# Binder variants against an SCP2 domain-containing protein

The target is an SCP2 domain-containing protein from Bacillaceae.

Target sequence: MIEAVKTFLVKIKEQGHVLPLIHQADVQINLRCEEQTIQLMIKNGTIMSLQNSEAQPTKYEITGTPAAMKKLLEGTEWLRVLEQQRQLKVTAPLRTTLLLESLFFLTKAQNHPLAKII

Starting minibinder sequence: SEKEKRELAYEYFERMLERLGKKKPKKKIEIAAYKFADLLYNGSDEDEEKNKKKFAKFIKDLL

All structures and binding changes described here are computed predictions, not measurements.

## 1. R19V

Binder Arg19, in helix 1, forms a salt bridge with target Glu77 and rests against Trp78. Would R19V leave binding unaffected?

No, predicted binding falls sharply, and no reliable bound arrangement emerges. Valine probably is too short to make up for the lost contacts. The starting design remains the template, the best design so far, on which each variant is built.

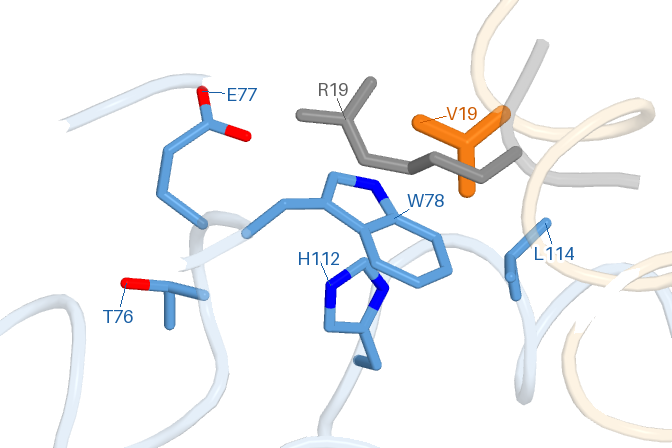
R19V near target Glu77 and Trp78, with the old side chain gray, the new one orange and target residues blue. Here and below, any dashes link polar atoms that lie close in one sampled model; the text counts only contacts that most of the models share.

## 2. M16F+N51Y

Binder Met16 in helix 1 touches target Trp78, while binder Asn51 in helix 3 grazes target Leu94 and Arg95. Assume M16F+N51Y is introduced. Is binding predicted to drop?

Yes, steeply. The binder cannot be placed with confidence. Either new ring might crowd the interface, but their effects cannot be separated.

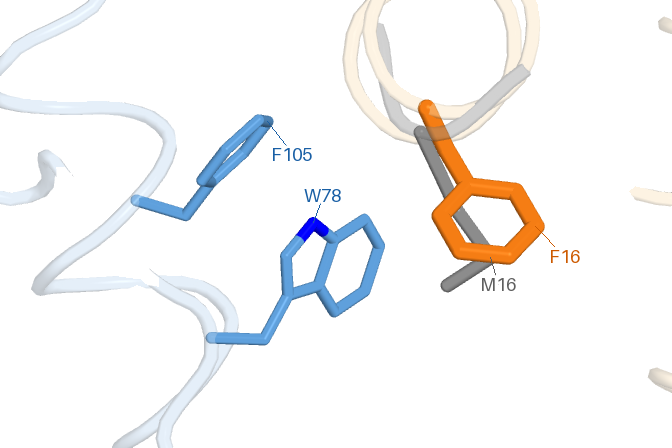
M16F beside target Trp78 and Phe105.

## 3. K5V

Binder Lys5, early in helix 1, hydrogen-bonds to target Gln24. True or false: relative to the template, K5V would favor binding?

True, as predicted, and this variant becomes the template. Val5 meets target Leu21, a nonpolar pairing that may outweigh the lost bond. Binder Tyr41 and Asn51 gain contact with target Gln24 and Arg95 respectively, though hydrogen bonds to target His17 and the Leu21 backbone disappear.

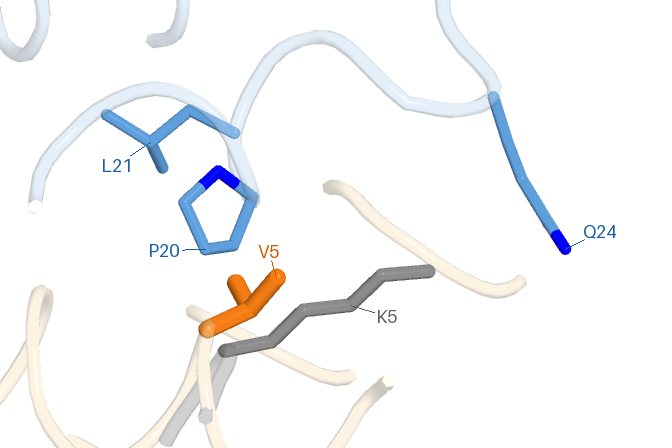
K5V with target Pro20, Leu21 and Gln24.

## 4. R15G

Binder Arg15 in helix 1 lies against target Phe105 and Leu106. Would R15G be expected to raise or lower binding?

Raise it, most likely, so the substitution is kept. Gly15 only brushes target Trp78 and Phe105, and binder Tyr12 loses touch with Phe105. These contacts do not explain the gain, though removing a bulky charge from a nonpolar patch may help.

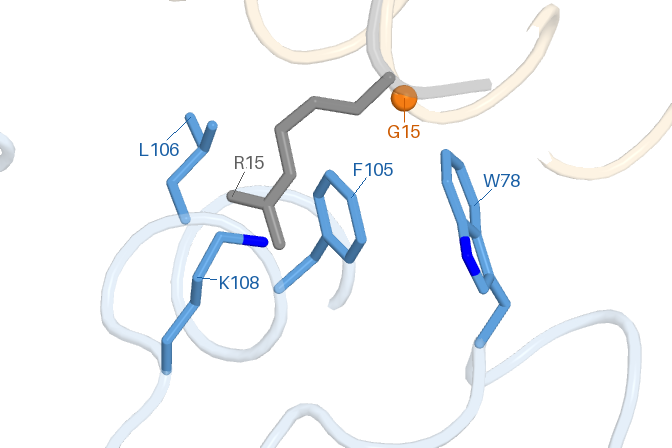
R15G near target Trp78, Phe105 and Leu106.

## 5. E48W+F55V

In helix 3, binder Glu48 touches target Pro93 and Leu94 and hydrogen-bonds to the Leu94 backbone. Binder Phe55 contacts target Arg80, Leu94 and Leu98. With E48W+F55V, does the binder become less sticky?

Yes, it is predicted to be far less sticky, with no trustworthy complex. Losing glutamate's hydrogen bond, shrinking the nonpolar side chain at 55, or both could be responsible.

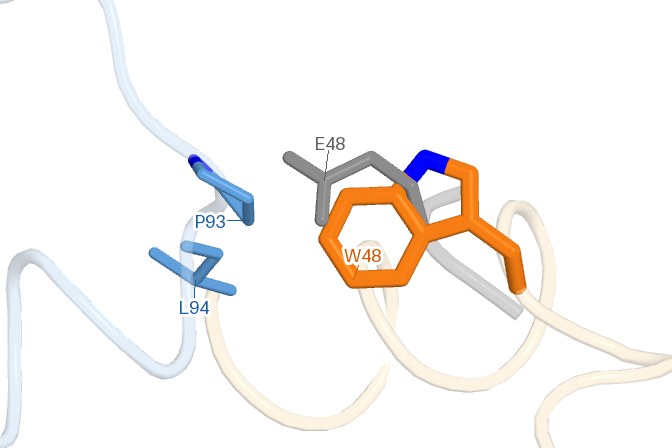
E48W overlaid on the template's pose, beside target Pro93 and Leu94.

## 6. L8Y

Binder Leu8 in helix 1 nestles among target His17, Val18, Pro20, Leu21 and Leu106. What is your best estimate: does L8Y strengthen, weaken or preserve binding?

It greatly weakens predicted binding. No dependable pose results, suggesting that tyrosine's long, polar-tipped ring does not fit this mostly nonpolar pocket.

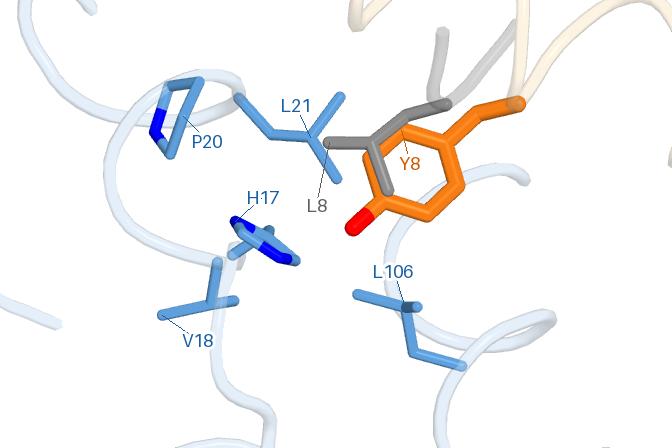
L8Y among target His17, Val18, Pro20, Leu21 and Leu106.

## 7. R19I+Y41T

Binder Arg19 pairs with target Glu77 and touches Trp78 and Val81. Binder Tyr41 in helix 2 leans on target Gln24 and hydrogen-bonds to it. Is it true that R19I+Y41T would leave binding unaffected?

Yes, predicted binding is essentially unchanged, and the template stays. Ile19 contacts target Trp78 and Phe105, while Thr41 has no lasting partner. Binder Tyr12 regains target Phe105, and binder Phe36 reaches target Ser102. Nonpolar packing may replace the salt bridge here, though other sequence differences cloud the comparison with R19V.

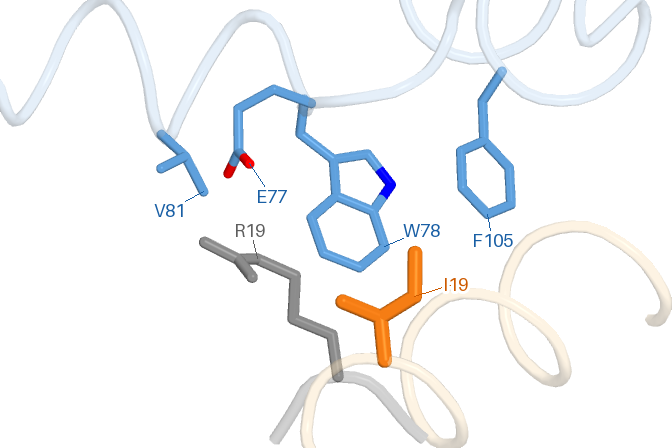
R19I with target Glu77, Trp78, Val81 and Phe105.

## 8. I31K+Y41I

In helix 2, binder Ile31 makes no stable target contact, while Tyr41 touches and hydrogen-bonds to target Gln24. Assume I31K+Y41I is introduced. Is binding predicted to drop?

No, it is predicted to rise, and both substitutions enter the template. Lys31 stays off the target, and Ile41 rests on Gln24. Binder Asp45 gains hydrogen bonds to target Thr96, while binder Leu39, Leu40 and Asn51 stop packing against target Arg95. A better-seated loop may explain the gain, but neither substitution can be credited alone.

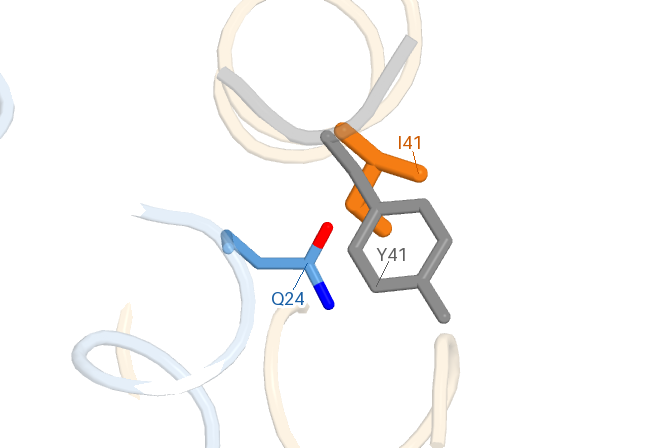
Y41I beside target Gln24.

## 9. Y12N

Binder Tyr12 in helix 1 contacts target Trp78, Glu101 and Ser102, hydrogen-bonding to Glu101. True or false: Y12N would favor binding?

False; it is predicted to disfavor binding strongly. Asn12 touches only target Leu106, and the binder shifts, parting its Asp45 from target Thr96 and its Lys52 from target Leu94. Asparagine apparently lacks the reach to fill the site and bond to Glu101.

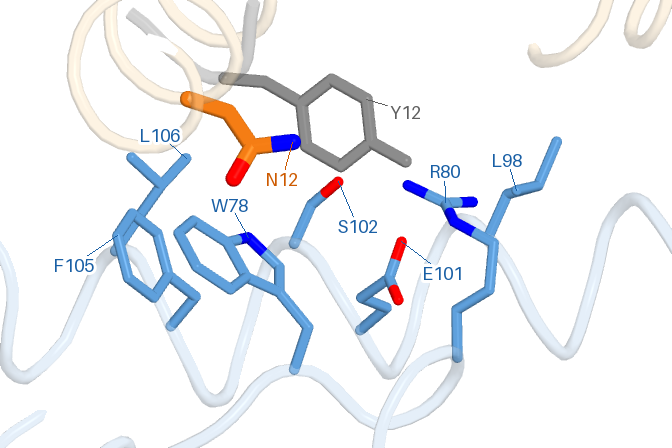
Y12N near target Trp78, Glu101, Ser102 and Leu106.

## 10. D45P

Binder Asp45, in the loop between helices 2 and 3, touches target Pro93, forms a salt bridge with Arg95 and hydrogen-bonds to Thr96. Would D45P be expected to raise or lower binding?

Lower it, most likely by a wide margin. No convincing complex is found. Proline cannot supply the carboxylate's polar interactions and may also distort the loop.

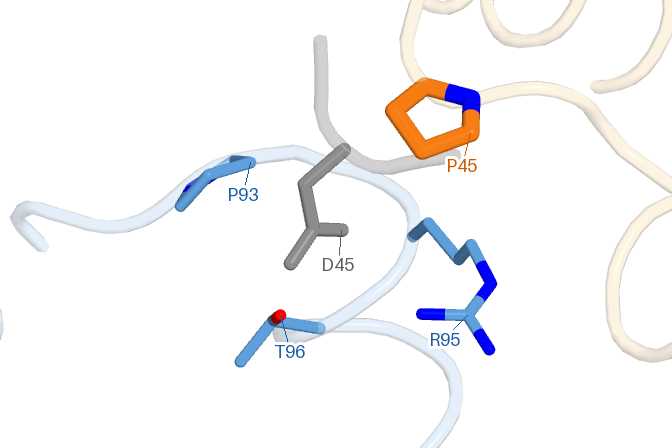
D45P overlaid on the template's pose, with target Pro93, Arg95 and Thr96.

## 11. L39I

Binder Leu39, late in helix 2, hydrogen-bonds through its backbone to target Arg95. With L39I, does the binder become less sticky?

Yes, it is modelled as less sticky. Ile39 keeps the bond and adds packing against Arg95, and binder Glu11 gains contact with target Leu106, so the contacts do not explain the decline. Isoleucine's branching near the backbone may suit the helix less well.

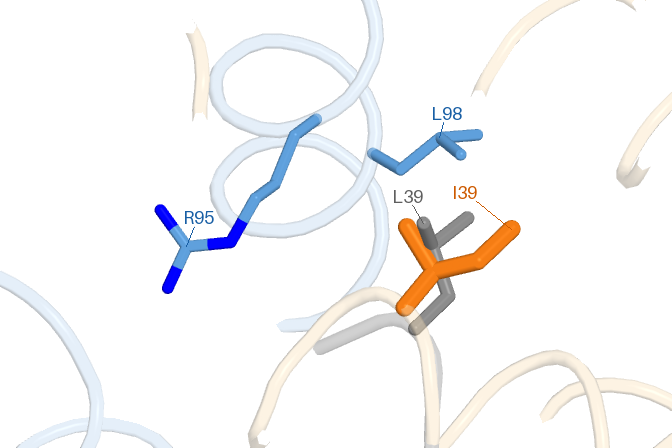
L39I near target Arg95 and Leu98.

## 12. L8E

Binder Leu8 now sits against target His17, Pro20, Leu21 and Leu106. By your estimate, does L8E strengthen, weaken or preserve binding?

It weakens computed binding severely, leaving the binder's placement uncertain. Burying a charge among largely nonpolar residues is probably costly.

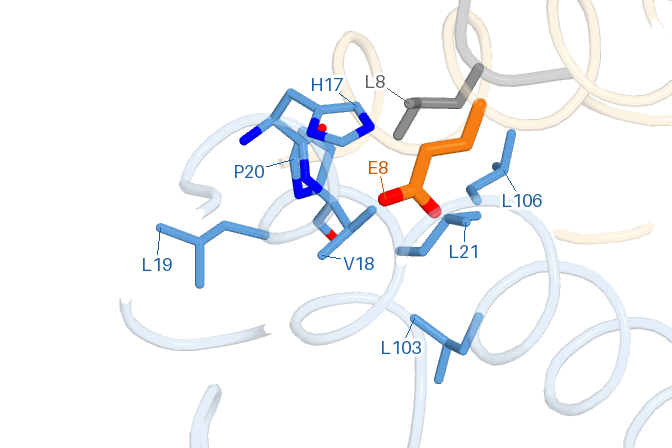
L8E overlaid on the template's pose, among target His17, Pro20, Leu21 and Leu106.

## 13. K52R

Binder Lys52 in helix 3 lies along target Leu94. Is it true that K52R would leave binding unaffected?

Yes, the prediction is about level, so the template keeps lysine. Arg52 also touches Leu94, presumably because both side chains offer a similar hydrocarbon stem.

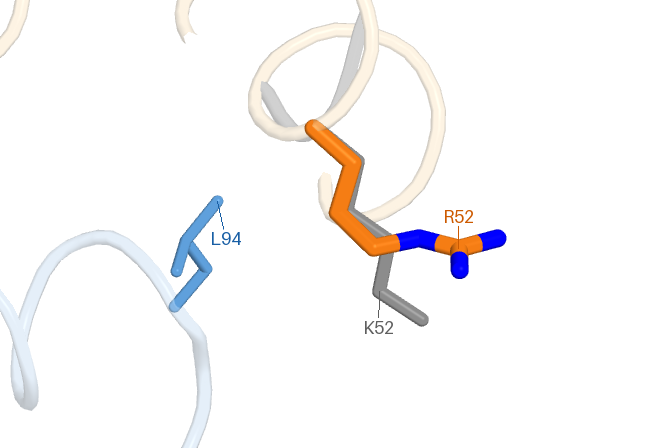
K52R beside target Leu94.

## 14. E4L+F55W+F58I

Binder Glu4 in helix 1 touches target Pro20. In helix 3, binder Phe55 meets target Arg80, Leu94 and Leu98, while binder Phe58 has no persistent target contact. Assume E4L+F55W+F58I is introduced. Is binding predicted to drop?

No, it is predicted to rise, making this the template. Leu4 keeps Pro20, Trp55 keeps Leu94 and Leu98 but loses Arg80, and Ile58 remains off the interface. Leucine may suit the nonpolar proline better, but no substitution's contribution is isolated.

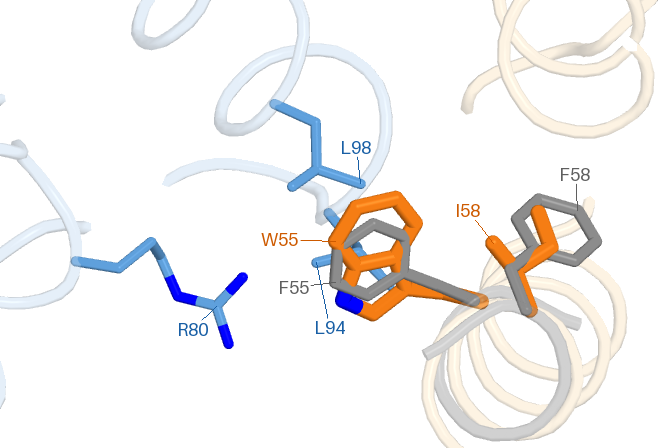
F55W+F58I with target Arg80, Leu94 and Leu98.

## 15. Y12W

Binder Tyr12 still sits against target Trp78, Glu101 and Ser102, hydrogen-bonding to Glu101. True or false: relative to the template, Y12W would favor binding?

False; predicted binding is much poorer. Trp12 touches the same residues but hydrogen-bonds to Ser102 instead. Together with Y12N, this suggests that tyrosine's shape and its bond to Glu101 matter.

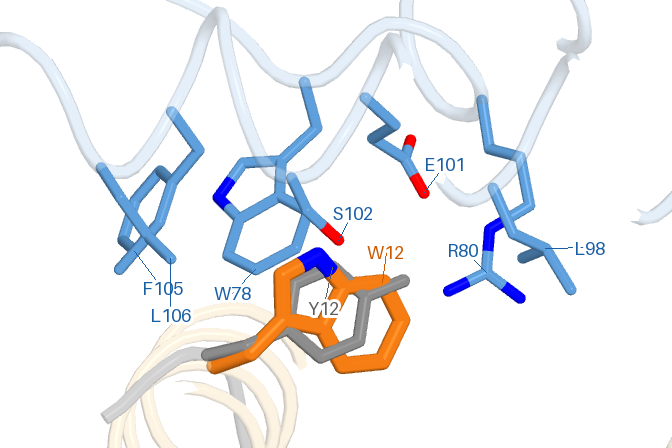
Y12W near target Trp78, Glu101 and Ser102.

## 16. L8F+G43P

Binder Leu8 contacts target His17, Pro20, Leu21 and Leu106, and the backbone of binder Gly43, in the loop, hydrogen-bonds to target Arg95. Would L8F+G43P be expected to raise or lower binding?

Lower it greatly, the prediction says, with no credible bound structure. Phenylalanine may overfill the pocket, or proline may bend the loop away from Arg95; the blame cannot be divided.

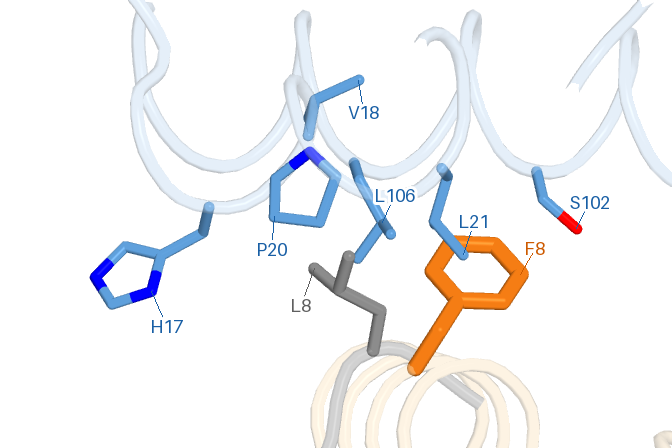
L8F among target His17, Pro20, Leu21 and Leu106.

## 17. I41L

Binder Ile41 in helix 2 rests on target Gln24. With I41L, does the binder become less sticky?

No, it is predicted to be about equally sticky, and the template is unchanged. Leu41 only skims Gln24, binder Val5 loses contact with it, and binder Asp45 loses its bond to the target's Thr96 backbone. These particular contacts seem to contribute little.

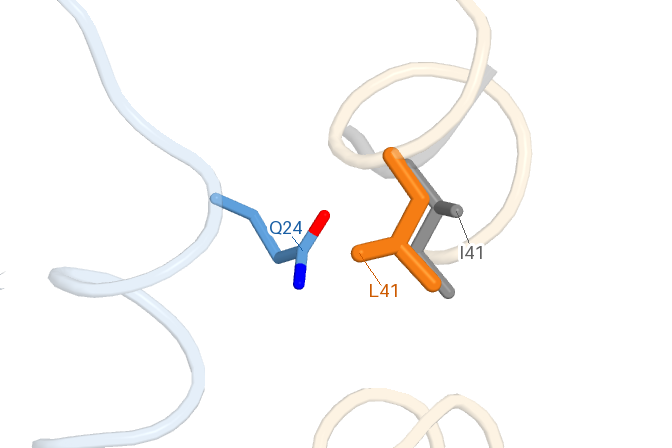
I41L beside target Gln24.

## 18. R19V+F36T

Binder Arg19 pairs with target Glu77 and touches Trp78, while binder Phe36 in helix 2 covers target Leu98. Would you estimate that R19V+F36T strengthens, weakens or preserves binding?

It weakens modelled binding drastically, and no reliable pose remains. R19V was damaging alone in the starting design, so any added cost of losing the Phe36 ring is unknown.

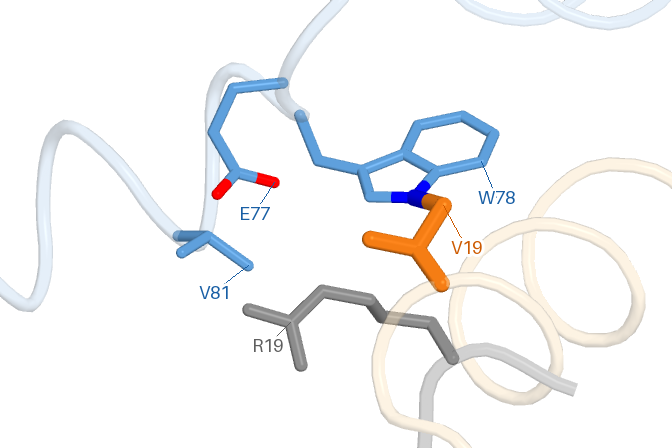
R19V with target Glu77, Trp78 and Val81.

## 19. E7A+W55F

Binder Glu7 in helix 1 has no consistent target partner, and binder Trp55 lies on target Leu94 and Leu98. Is it true that E7A+W55F would leave binding unaffected?

Yes, computed binding stays about the same, and the template stands. Ala7 remains clear of the target, while Phe55 touches target Arg80 and Leu98. Either aromatic residue seems adequate at 55, unless E7A masks a difference.

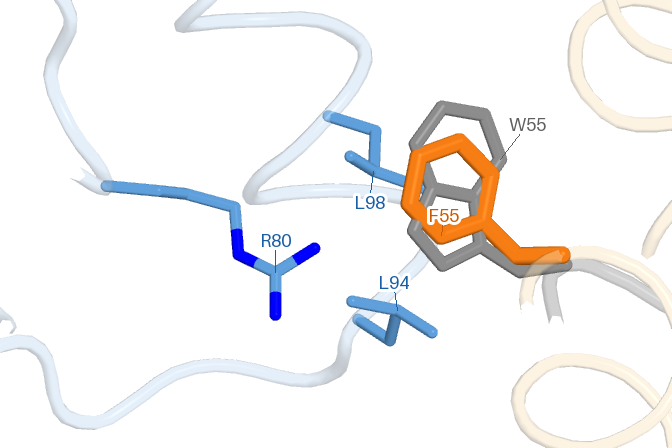
W55F near target Arg80, Leu94 and Leu98.

## What this target wants from a binder

The best design is variant 14, which carries E4L+K5V+R15G+I31K+Y41I+F55W+F58I. It is predicted to bind far better than the starting design, with a confidently modelled interface.

Final sequence: SEKLVRELAYEYFEGMLERLGKKKPKKKIEKAAYKFADLLINGSDEDEEKNKKKWAKIIKDLL

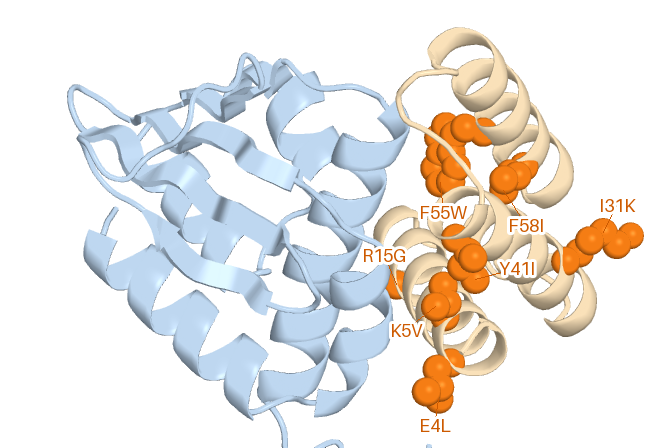
The final complex, with the target pale blue, the binder pale orange and side chains that differ from the start as orange spheres.

Along binder helix 1, the predictions favor leucine at 8, in the pocket around target Leu21 and Leu106, and tyrosine at 12, bonded to target Glu101. They favor arginine at 19 opposite target Glu77 and Trp78, although isoleucine is tolerated in one combination. Valine is preferred to lysine at 5, and glycine to arginine at 15.

Around target Arg95 and Thr96, the favored design uses aspartate at binder position 45 and backbone hydrogen bonds from binder Leu39, Leu40 and Gly43. It covers target Leu94 and Leu98 with binder Phe36, Glu48, lysine at 52 (arginine also serves) and an aromatic residue at 55. Binder position 41 accepts isoleucine or leucine.

The predictions argue against a charge or large ring at 8, asparagine or tryptophan at 12, valine at 19, isoleucine at 39 and proline at 45. The pairs M16F+N51Y, E48W+F55V, L8F+G43P and R19V+F36T also fare poorly, though each substitution's share is unresolved.